# Reading the interface between a minibinder and TsaE

The target is TsaE, a protein of tRNA threonylcarbamoyladenosine biosynthesis, here from a bacterium of the Terrabacteria group. Its site combines a loop bearing a phenylalanine, the strand that follows it, and a nearby helical stretch rich in aspartate and tyrosine. A 93-residue minibinder meets this surface mainly through its first and third helices.

Target sequence: MYKERIVNNVEDMNDFAQQLSTHVFPGFVLCLEGDLGAGKTTLTKYLGKAIGIDDMINSPTFTIMKIYEGKLPLYHMDVYRLNGIGADYDLEDYIYRDGLCVIEWYKHIIDSLPEDRLVIEIEIQGPTKRLLKMEGHGTYEAIVEALSN

Starting binder sequence: LSELSEEEKRERRLEGTDSILRGLEKADDKVDAIYEAGENPTEEQLQEIFEEGLEDLEKRFEKSDIEESLFQKFVDFMEEGLERIKEEARESQ

This is the structural model for those sequences.
């Protein structure tokens, strides 16, 4: 299922993250795509706050993944530079852990991902305006529909 | 005669990679601490964090069952992260 949603500012992005947080479950896979500065990390920060994470959520610098503790564990990955590490040695098992997995630049490891995932591509439409392109299969179809309203 | 099952071999690899990833996360925590103080890291600070982090990673690798080729990929990944963040630091000056 594919749906679109417009967010006009950071408050709307926060509202979107709050709605998304009501649908998350252990093993949830969220894939984020978009140009630098589109809002992938901003969405991740709001989503983490919505599930009770008090820590500062930042994009990884040296690591592939950061782990945060909230009502669910949050596994925040940036795989832009990950050339083959996950494919070589079961690194994708972190993707299937019993928390919320957020993957920035997910296409770099698309062959290692479950087909059942939520994909959000964030397209810049203006200084504060974004278009959220949402795609979900299987269990995520109902979630995509709910988030488009 | 002590042969490991496929699942036991997989679990040992996960323990090793989990240890390496925690080491990388500790290096990121030091960078984050600078940002949390309201500052930007200097190239010298970033280099020091990287060198200390690499030393820690080598200790974790020595205790792990992961192959050297995979460990080197993590080291290469960390080096690329260092160069990216140094470039960002230069641009904010």
């Amino acid at each position: 299922m594919y749906k679109e949603r417009i967010v006009n500012n950071v408050e709307d992005m926060n509202d979107f993250a709050q709605q998304l947080s009501t649908h998350v479950f252990p093993g949830f896979v969220l894939c984020l795509e978009g140009d630098l500065g589109a809002g992938k990390t901003t969405l991740t920060k709001y989503l983490g706050k919505a599930i009770g994470i008090d820590d500062m959520i930042n994009s990884p610098t040296f690591t592939i993944m950061k782990i945060y503790e909230g009502k669910l564990p949050l596994y925040h990955m940036d795989v832009y530079r990950l050339n083959g590490i996950g494919a070589d040695y079961d690194l994708e098992d972190y993707i299937y852990r019993d928390g919320l997995c957020v993957i920035e630049w997910y296409k770099h490891i698309i062959d290692s991902l479950p087909e059942d995932r939520l994909v959000i591509e964030i397209e810049i439409q203006g200084p504060t305006k974004r278009l959220l392109k949402m795609e979900g299969h299987g269990t995520y179809e109902a979630i995509v529909e709910a988030l488009s309203n | 005669l002590s042969e490991l099952s496929e699942e036991e071999k997989r679990e040992r690899r996960l323990e090793g990679t989990d240890s390496i990833l925690r080491g990388l996360e500790k290096a990121d925590d030091k960078v984050d601490a600078i940002y949390e103080a309201g500052e930007n890291p200097t190239e010298e600070q970033l280099q020091e964090i990287f060198e200390e982090g690499l030393e820690d990673l080598e200790k974790r690798f020595e205790k792990s069952d992961i192959e050297e080729s995979l460990f080197q990929k993590f080291v290469d990944f960390m080096e690329e992260g260092l160069e990216r963040i140094k470039e960002e630091a230069r641009e904010s000056q």

All structures and binding outcomes here are computed, not measured. Each variant is made from the best design so far, called the reference, and compared with it. Swaps are always in the binder, and residues of the target are labelled as such.

## A binder loop and the target strand

The E67D swap is predicted to leave the binder's affinity about the same. Position 67 lies in a binder loop, where neither glutamate nor the shorter aspartate keeps a steady contact with the target. A few packing contacts shift elsewhere with no apparent net effect, and the starting design remains the reference.

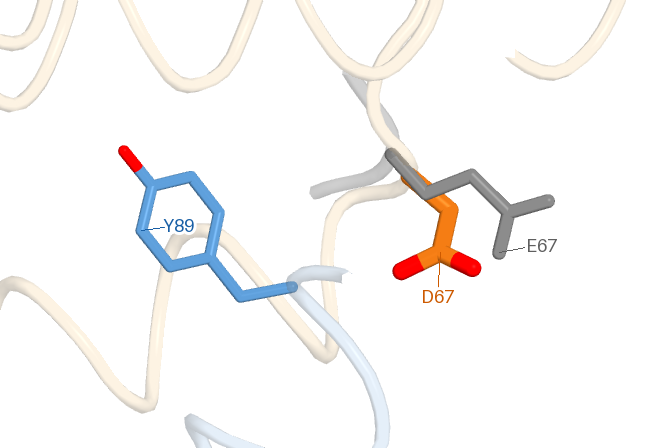
The E67D swap is shown with target Y89, with the old side chain in gray, the new one in orange and the target residue in blue. Here and below, any dashes link polar atoms that lie close in one sampled model; only those that persist from model to model count as bonds in the text.

If the binder undergoes E25Q, its complex is expected to form far more readily. On helix 1, both side chains hydrogen-bond to the backbone of target I67, but glutamine also rests against target K66. Its neutral amide can donate as well as accept hydrogen bonds, which may suit a strand backbone better than a carboxylate does. Elsewhere, binder K73 gains packing with target Y89 and binder E80 pairs with target R81, while binder D28 loses its salt bridge to target K66. E25Q is carried forward.

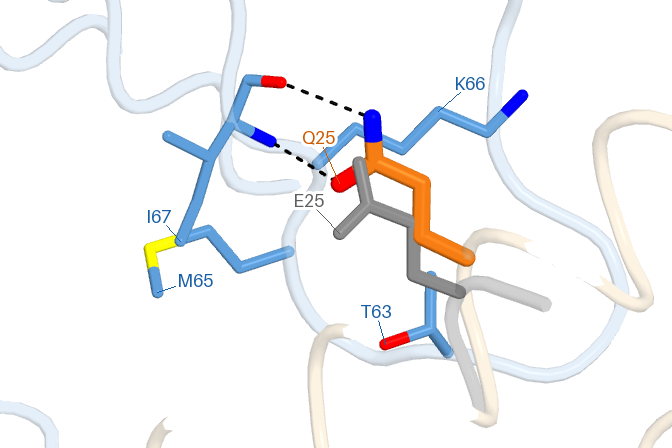
The E25Q swap is shown with target T63, M65, K66 and I67.

## Around target Y89 and the F62 loop

The binder with K73G should bind about as avidly as the reference. K73, on helix 3, lies against target D88 and Y89 and forms a salt bridge with the aspartate. Glycine retains only a backbone hydrogen bond to target Y89. The salt bridge may be worth little, as often happens when water can solvate the separate charges. The swap is not kept.

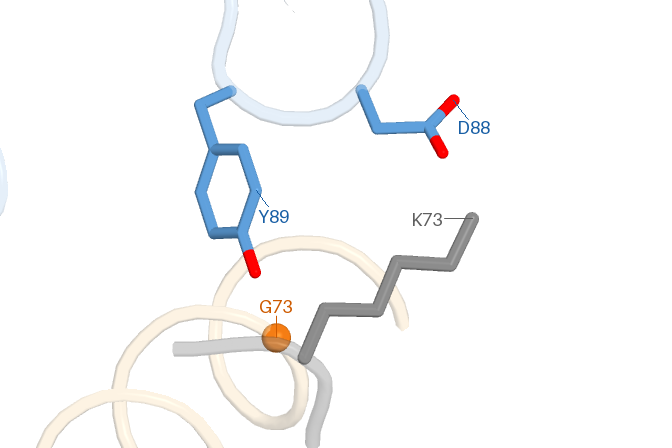
The K73G swap is shown with target D88 and Y89.

For binding to the target, D28S is predicted to be detrimental. D28, on helix 1, nestles against the target loop and hydrogen-bonds to its backbone at T61, F62 and T63. Serine touches target F62 and hydrogen-bonds to target K66, but gives up those backbone bonds. A carboxylate can gather several backbone NH groups at once, which probably explains why a short hydroxyl is a poor substitute. D28 stays.

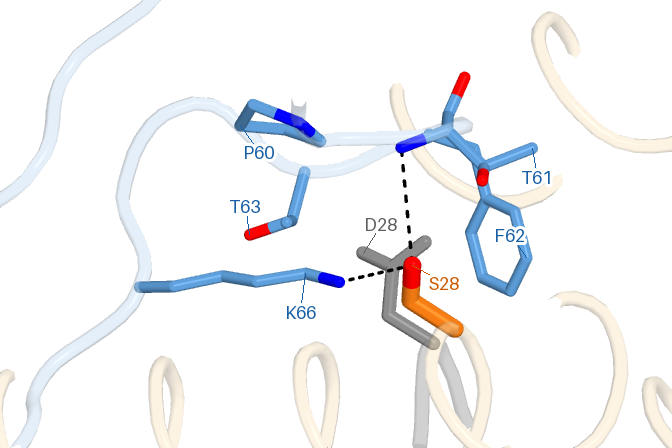
The D28S swap is shown with target P60, T61, F62, T63 and K66.

Together, D32T and I85A increase the binder's predicted affinity. On helix 1, D32 packs against target N58 and pairs with target K66; threonine hydrogen-bonds to both and extends the packing to target M56. Binder D28 also regains its salt bridge to that lysine. On helix 3, trimming I85 to alanine leaves only a glancing contact with target T61. The gain could come from either swap or both, and both enter the reference.

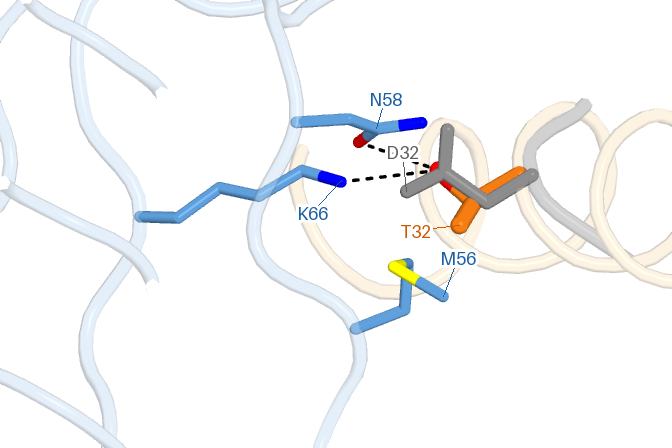
The D32T swap is shown with target M56, N58 and K66.

With I49R, the complex is expected to form about as readily as before. This helix 2 position contacts target F62 whether it holds isoleucine or arginine. The hydrocarbon part of arginine can plausibly stand in for a nonpolar side chain, provided its charged tip reaches water. The reference keeps I49.

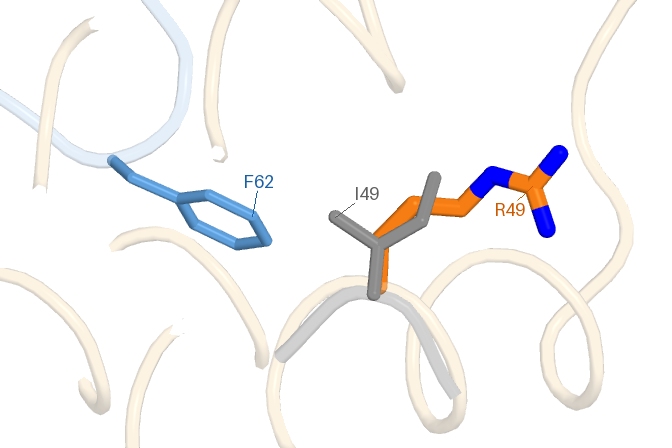
The I49R swap is shown with target F62.

The binder with R10K and F77L should bind about as avidly as the reference. On helix 1, the salt bridge from R10 to target D93 dwindles to a faint contact. On helix 3, leucine keeps the phenylalanine's contacts with target I64, R81 and Y89, but loses those with target F62, T63 and L82. The thinner contacts do not explain the unchanged outcome. Neither swap is retained.

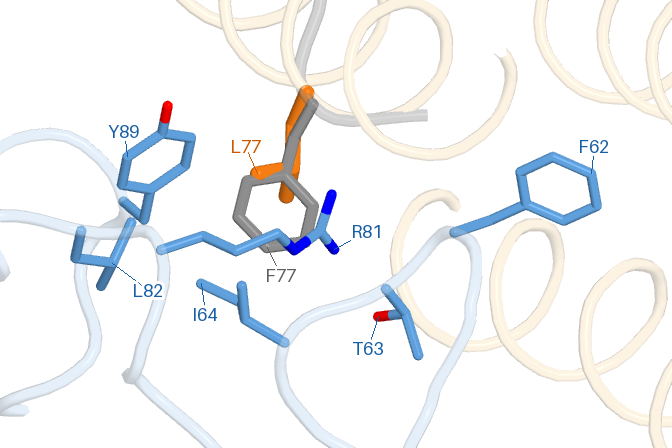
The F77L swap is shown with target F62, T63, I64, R81, L82 and Y89.

## Helix 1 along the target's helical stretch and strand

For binding, R13K is predicted to be neutral. R13 only grazes target D90, whereas lysine forms a salt bridge with it. The binder's charge is unchanged, and the new pairing may only repay the cost of displacing water. An extra contact in a model need not mean a better design. The reference keeps R13.

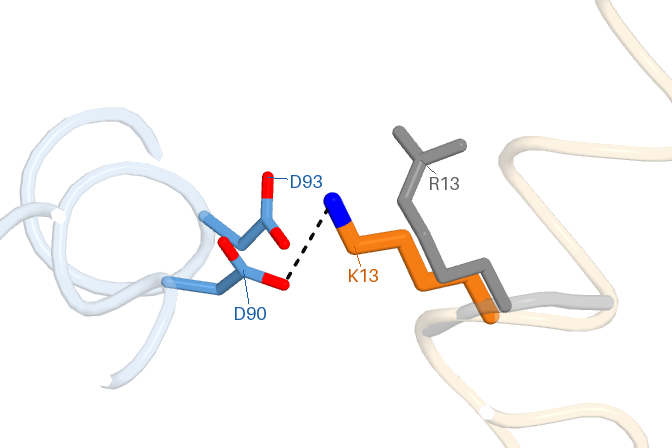
The R13K swap is shown with target D90 and D93.

The D18E swap does not appreciably alter the computed affinity. D18 packs and hydrogen-bonds with target Y94 and forms a salt bridge with target R97. The longer glutamate preserves the bridge but leaves the tyrosine for target I67, and binder T17 also loses its packing against that tyrosine. The retained charge pair and new packing may offset the losses. D18 stays.

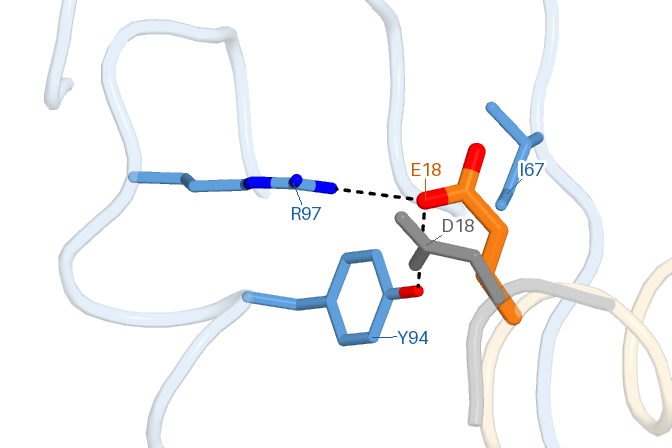
The D18E swap is shown with target I67, Y94 and R97.

If the binder takes on R10D and Q25V, its complex is expected to form far less readily. Aspartate at position 10 loses the salt bridge to target D93 and could be repelled by that acidic region. Valine at position 25 touches target T63 in place of K66 and I67, and its side chain cannot hydrogen-bond to the strand backbone. Binder T17 and D18 also lose contacts with target Y94. Either swap could account for the large drop, and both are discarded.

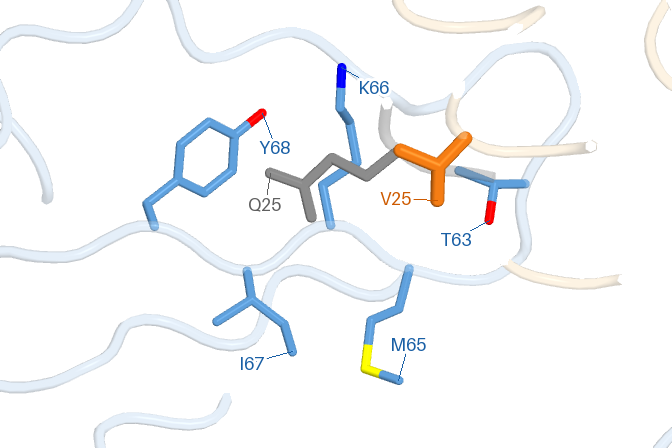
The Q25V swap is shown with target T63, M65, K66, I67 and Y68.

The L14Y variant should bind about as avidly as the reference. Leucine lies against target D93, and the larger tyrosine reaches target R97 as well. That arginine trades its salt bridge with binder D18 for one with binder E11, so the swap seems mostly to rearrange interactions. It is not carried forward.

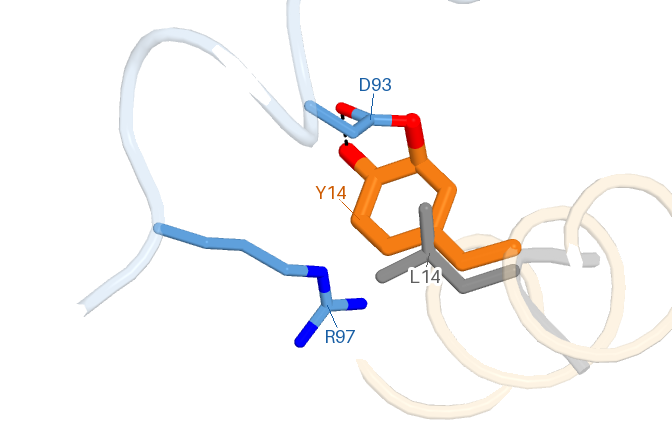
The L14Y swap is shown with target D93 and R97.

## Between the target strand and its tyrosines

L21S is predicted to be detrimental to binding. From helix 1, leucine packs against target M65 and Y94, spanning the strand and the helical stretch. Serine scarcely reaches either, and binder T17 loses its packing with the same tyrosine. A small polar side chain probably leaves this largely nonpolar surface poorly covered. The reference is unchanged.

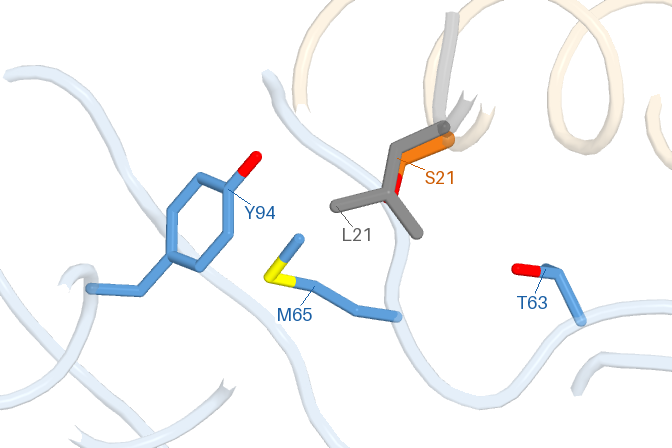
The L21S swap is shown with target T63, M65 and Y94.

Combining E36M and F77A decreases the binder's predicted affinity. Position 36, on helix 1, contacts target M56 before and after. F77 spreads across target F62, T63, I64, R81, L82 and Y89, whereas alanine only brushes target F62, I64 and Y89. Salt bridges from binder D29 to target K66 and from binder E80 to target R81 also disappear. Losing the ring is a plausible cause, although the paired swap prevents a firm assignment. Neither is kept.

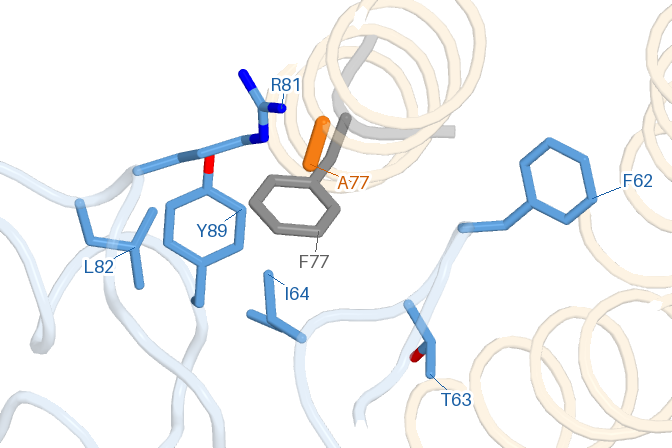
The F77A swap is shown with target F62, T63, I64, R81, L82 and Y89.

With L21Y, the complex is expected to form more readily. Tyrosine preserves leucine's packing against target M65 and Y94 and adds a hydrogen bond to the backbone of target Y89. Nearby, binder T17 now lies against target D90 and exchanges packing for a hydrogen bond with target Y94. Read alongside L21S, this suggests that a hydroxyl helps here when it sits on a side chain large enough to fill the space and reach a partner. L21Y joins the reference.

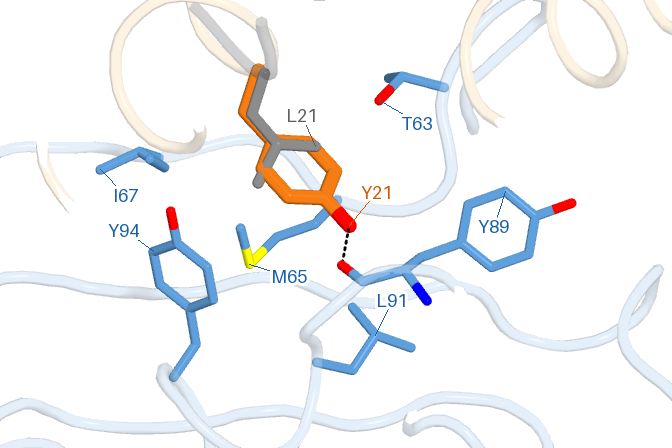
The L21Y swap is shown with target T63, M65, I67, Y89, L91 and Y94.

## The surfaces around target F62 and Y94

The binder with D28V and L82F should bind far less avidly than the reference. Valine touches target F62 and T63, but cannot reproduce the aspartate's hydrogen bonds to the loop backbone or its salt bridge to target K66. On helix 3, binder L82 contacts target F62, while its replacement finds no lasting partner on the target. Binder A27 and V31 lose touch with that target ring too. The result agrees with D28S, though L82F may share the responsibility. Both swaps are dropped.

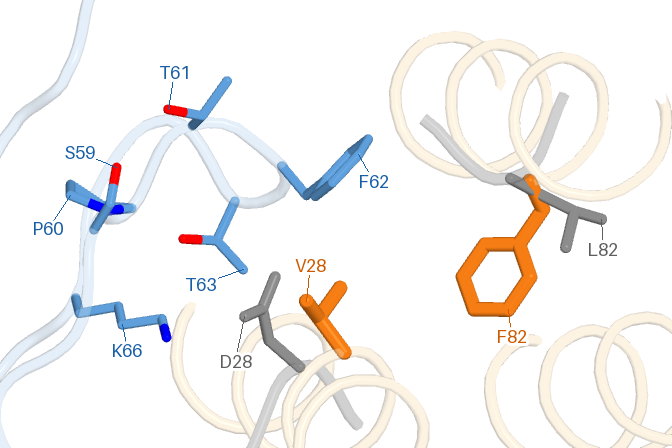
The D28V and L82F swaps are shown with target S59, P60, T61, F62, T63 and K66.

The pairing of F77L and G81K is predicted to be detrimental. Leucine keeps packing against target I64 and Y89 but loses target F62, T63 and R81. One turn along helix 3, glycine only skims target T61 and R81, while lysine lies against target F62. Because F77L is tolerated alongside R10K, crowding by the new lysine is a reasonable suspicion. The reference has changed since that variant, however, and neither swap is tested alone. Neither is retained.

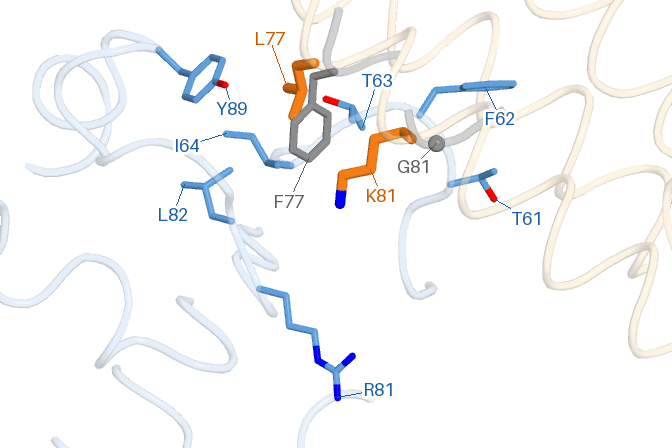
The F77L and G81K swaps are shown with target T61, F62, T63, I64, R81, L82 and Y89.

Together, L14F and M78Y leave the computed affinity about the same. On helix 1, phenylalanine keeps leucine's contacts with target Y94 and R97 and adds target D93. On helix 3, tyrosine meets target F62 as methionine does. Polar contacts shift both ways: binder T32 gains a hydrogen bond to target K66, for example, while binder D18 loses its salt bridge to target R97. These changes may roughly cancel, and the reference stands.

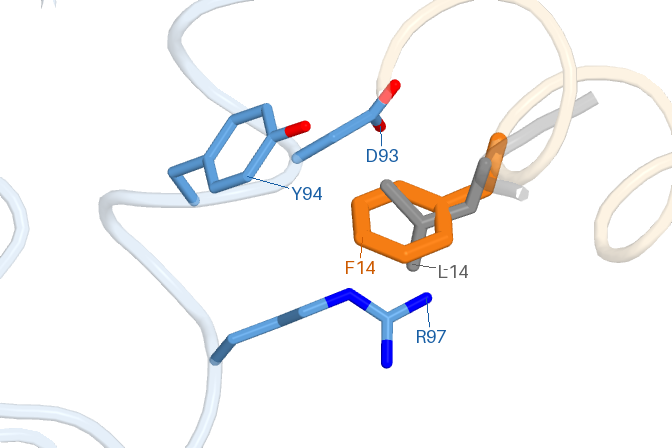
The L14F swap is shown with target D93, Y94 and R97.

## The whole interface

The best design overall carries L21Y, E25Q, D32T and I85A. It is predicted to bind far better than the starting design, and its interface is modelled with confidence.

Final binder sequence: LSELSEEEKRERRLEGTDSIYRGLQKADDKVTAIYEAGENPTEEQLQEIFEEGLEDLEKRFEKSDIEESLFQKFVDFMEEGLERAKEEARESQ

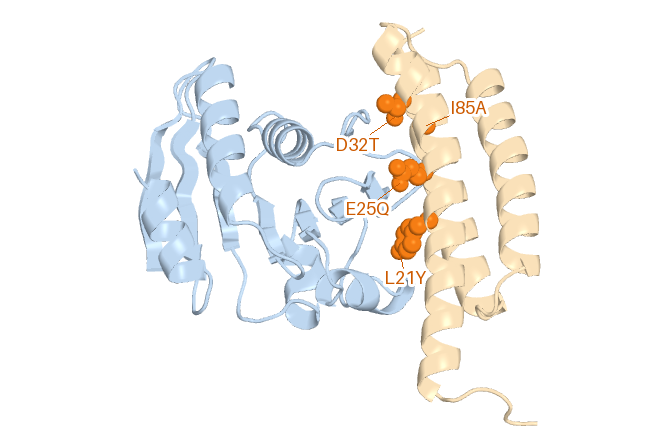
The final complex is shown with the target in pale blue, the binder in pale orange and the side chains that differ from the start as orange spheres.

The predictions favor a binder whose first helix hydrogen-bonds to the target's backbone across the site. Aspartate at binder position 28 engages the loop at target T61 and F62, and glutamine at 25 engages the strand at target I67. Tyrosine at 21 reaches the backbone of target Y89 while covering target M65 and Y94. Binder T32 and A85 are favored as a pair, although neither holds a steady contact in the final model.

Around these anchors, the models favor nonpolar packing against target F62, supplied by binder A27, V31, I49, F50, F77, M78 and L82. Position 77 appears to suit a sizeable hydrophobic side chain, with leucine tolerated in one pairing. Binder positions 13, 14, 18, 49, 67 and 73 accept the swaps tried, and making or breaking a salt bridge at 13 or 73 changes little.

The predictions argue against serine at binder position 21 or 28, and against the pairs R10D with Q25V, D28V with L82F, E36M with F77A, and F77L with G81K. Above all, they favor keeping the polar groups that meet the target's backbone, along with enough bulk to cover the nonpolar surface beside them.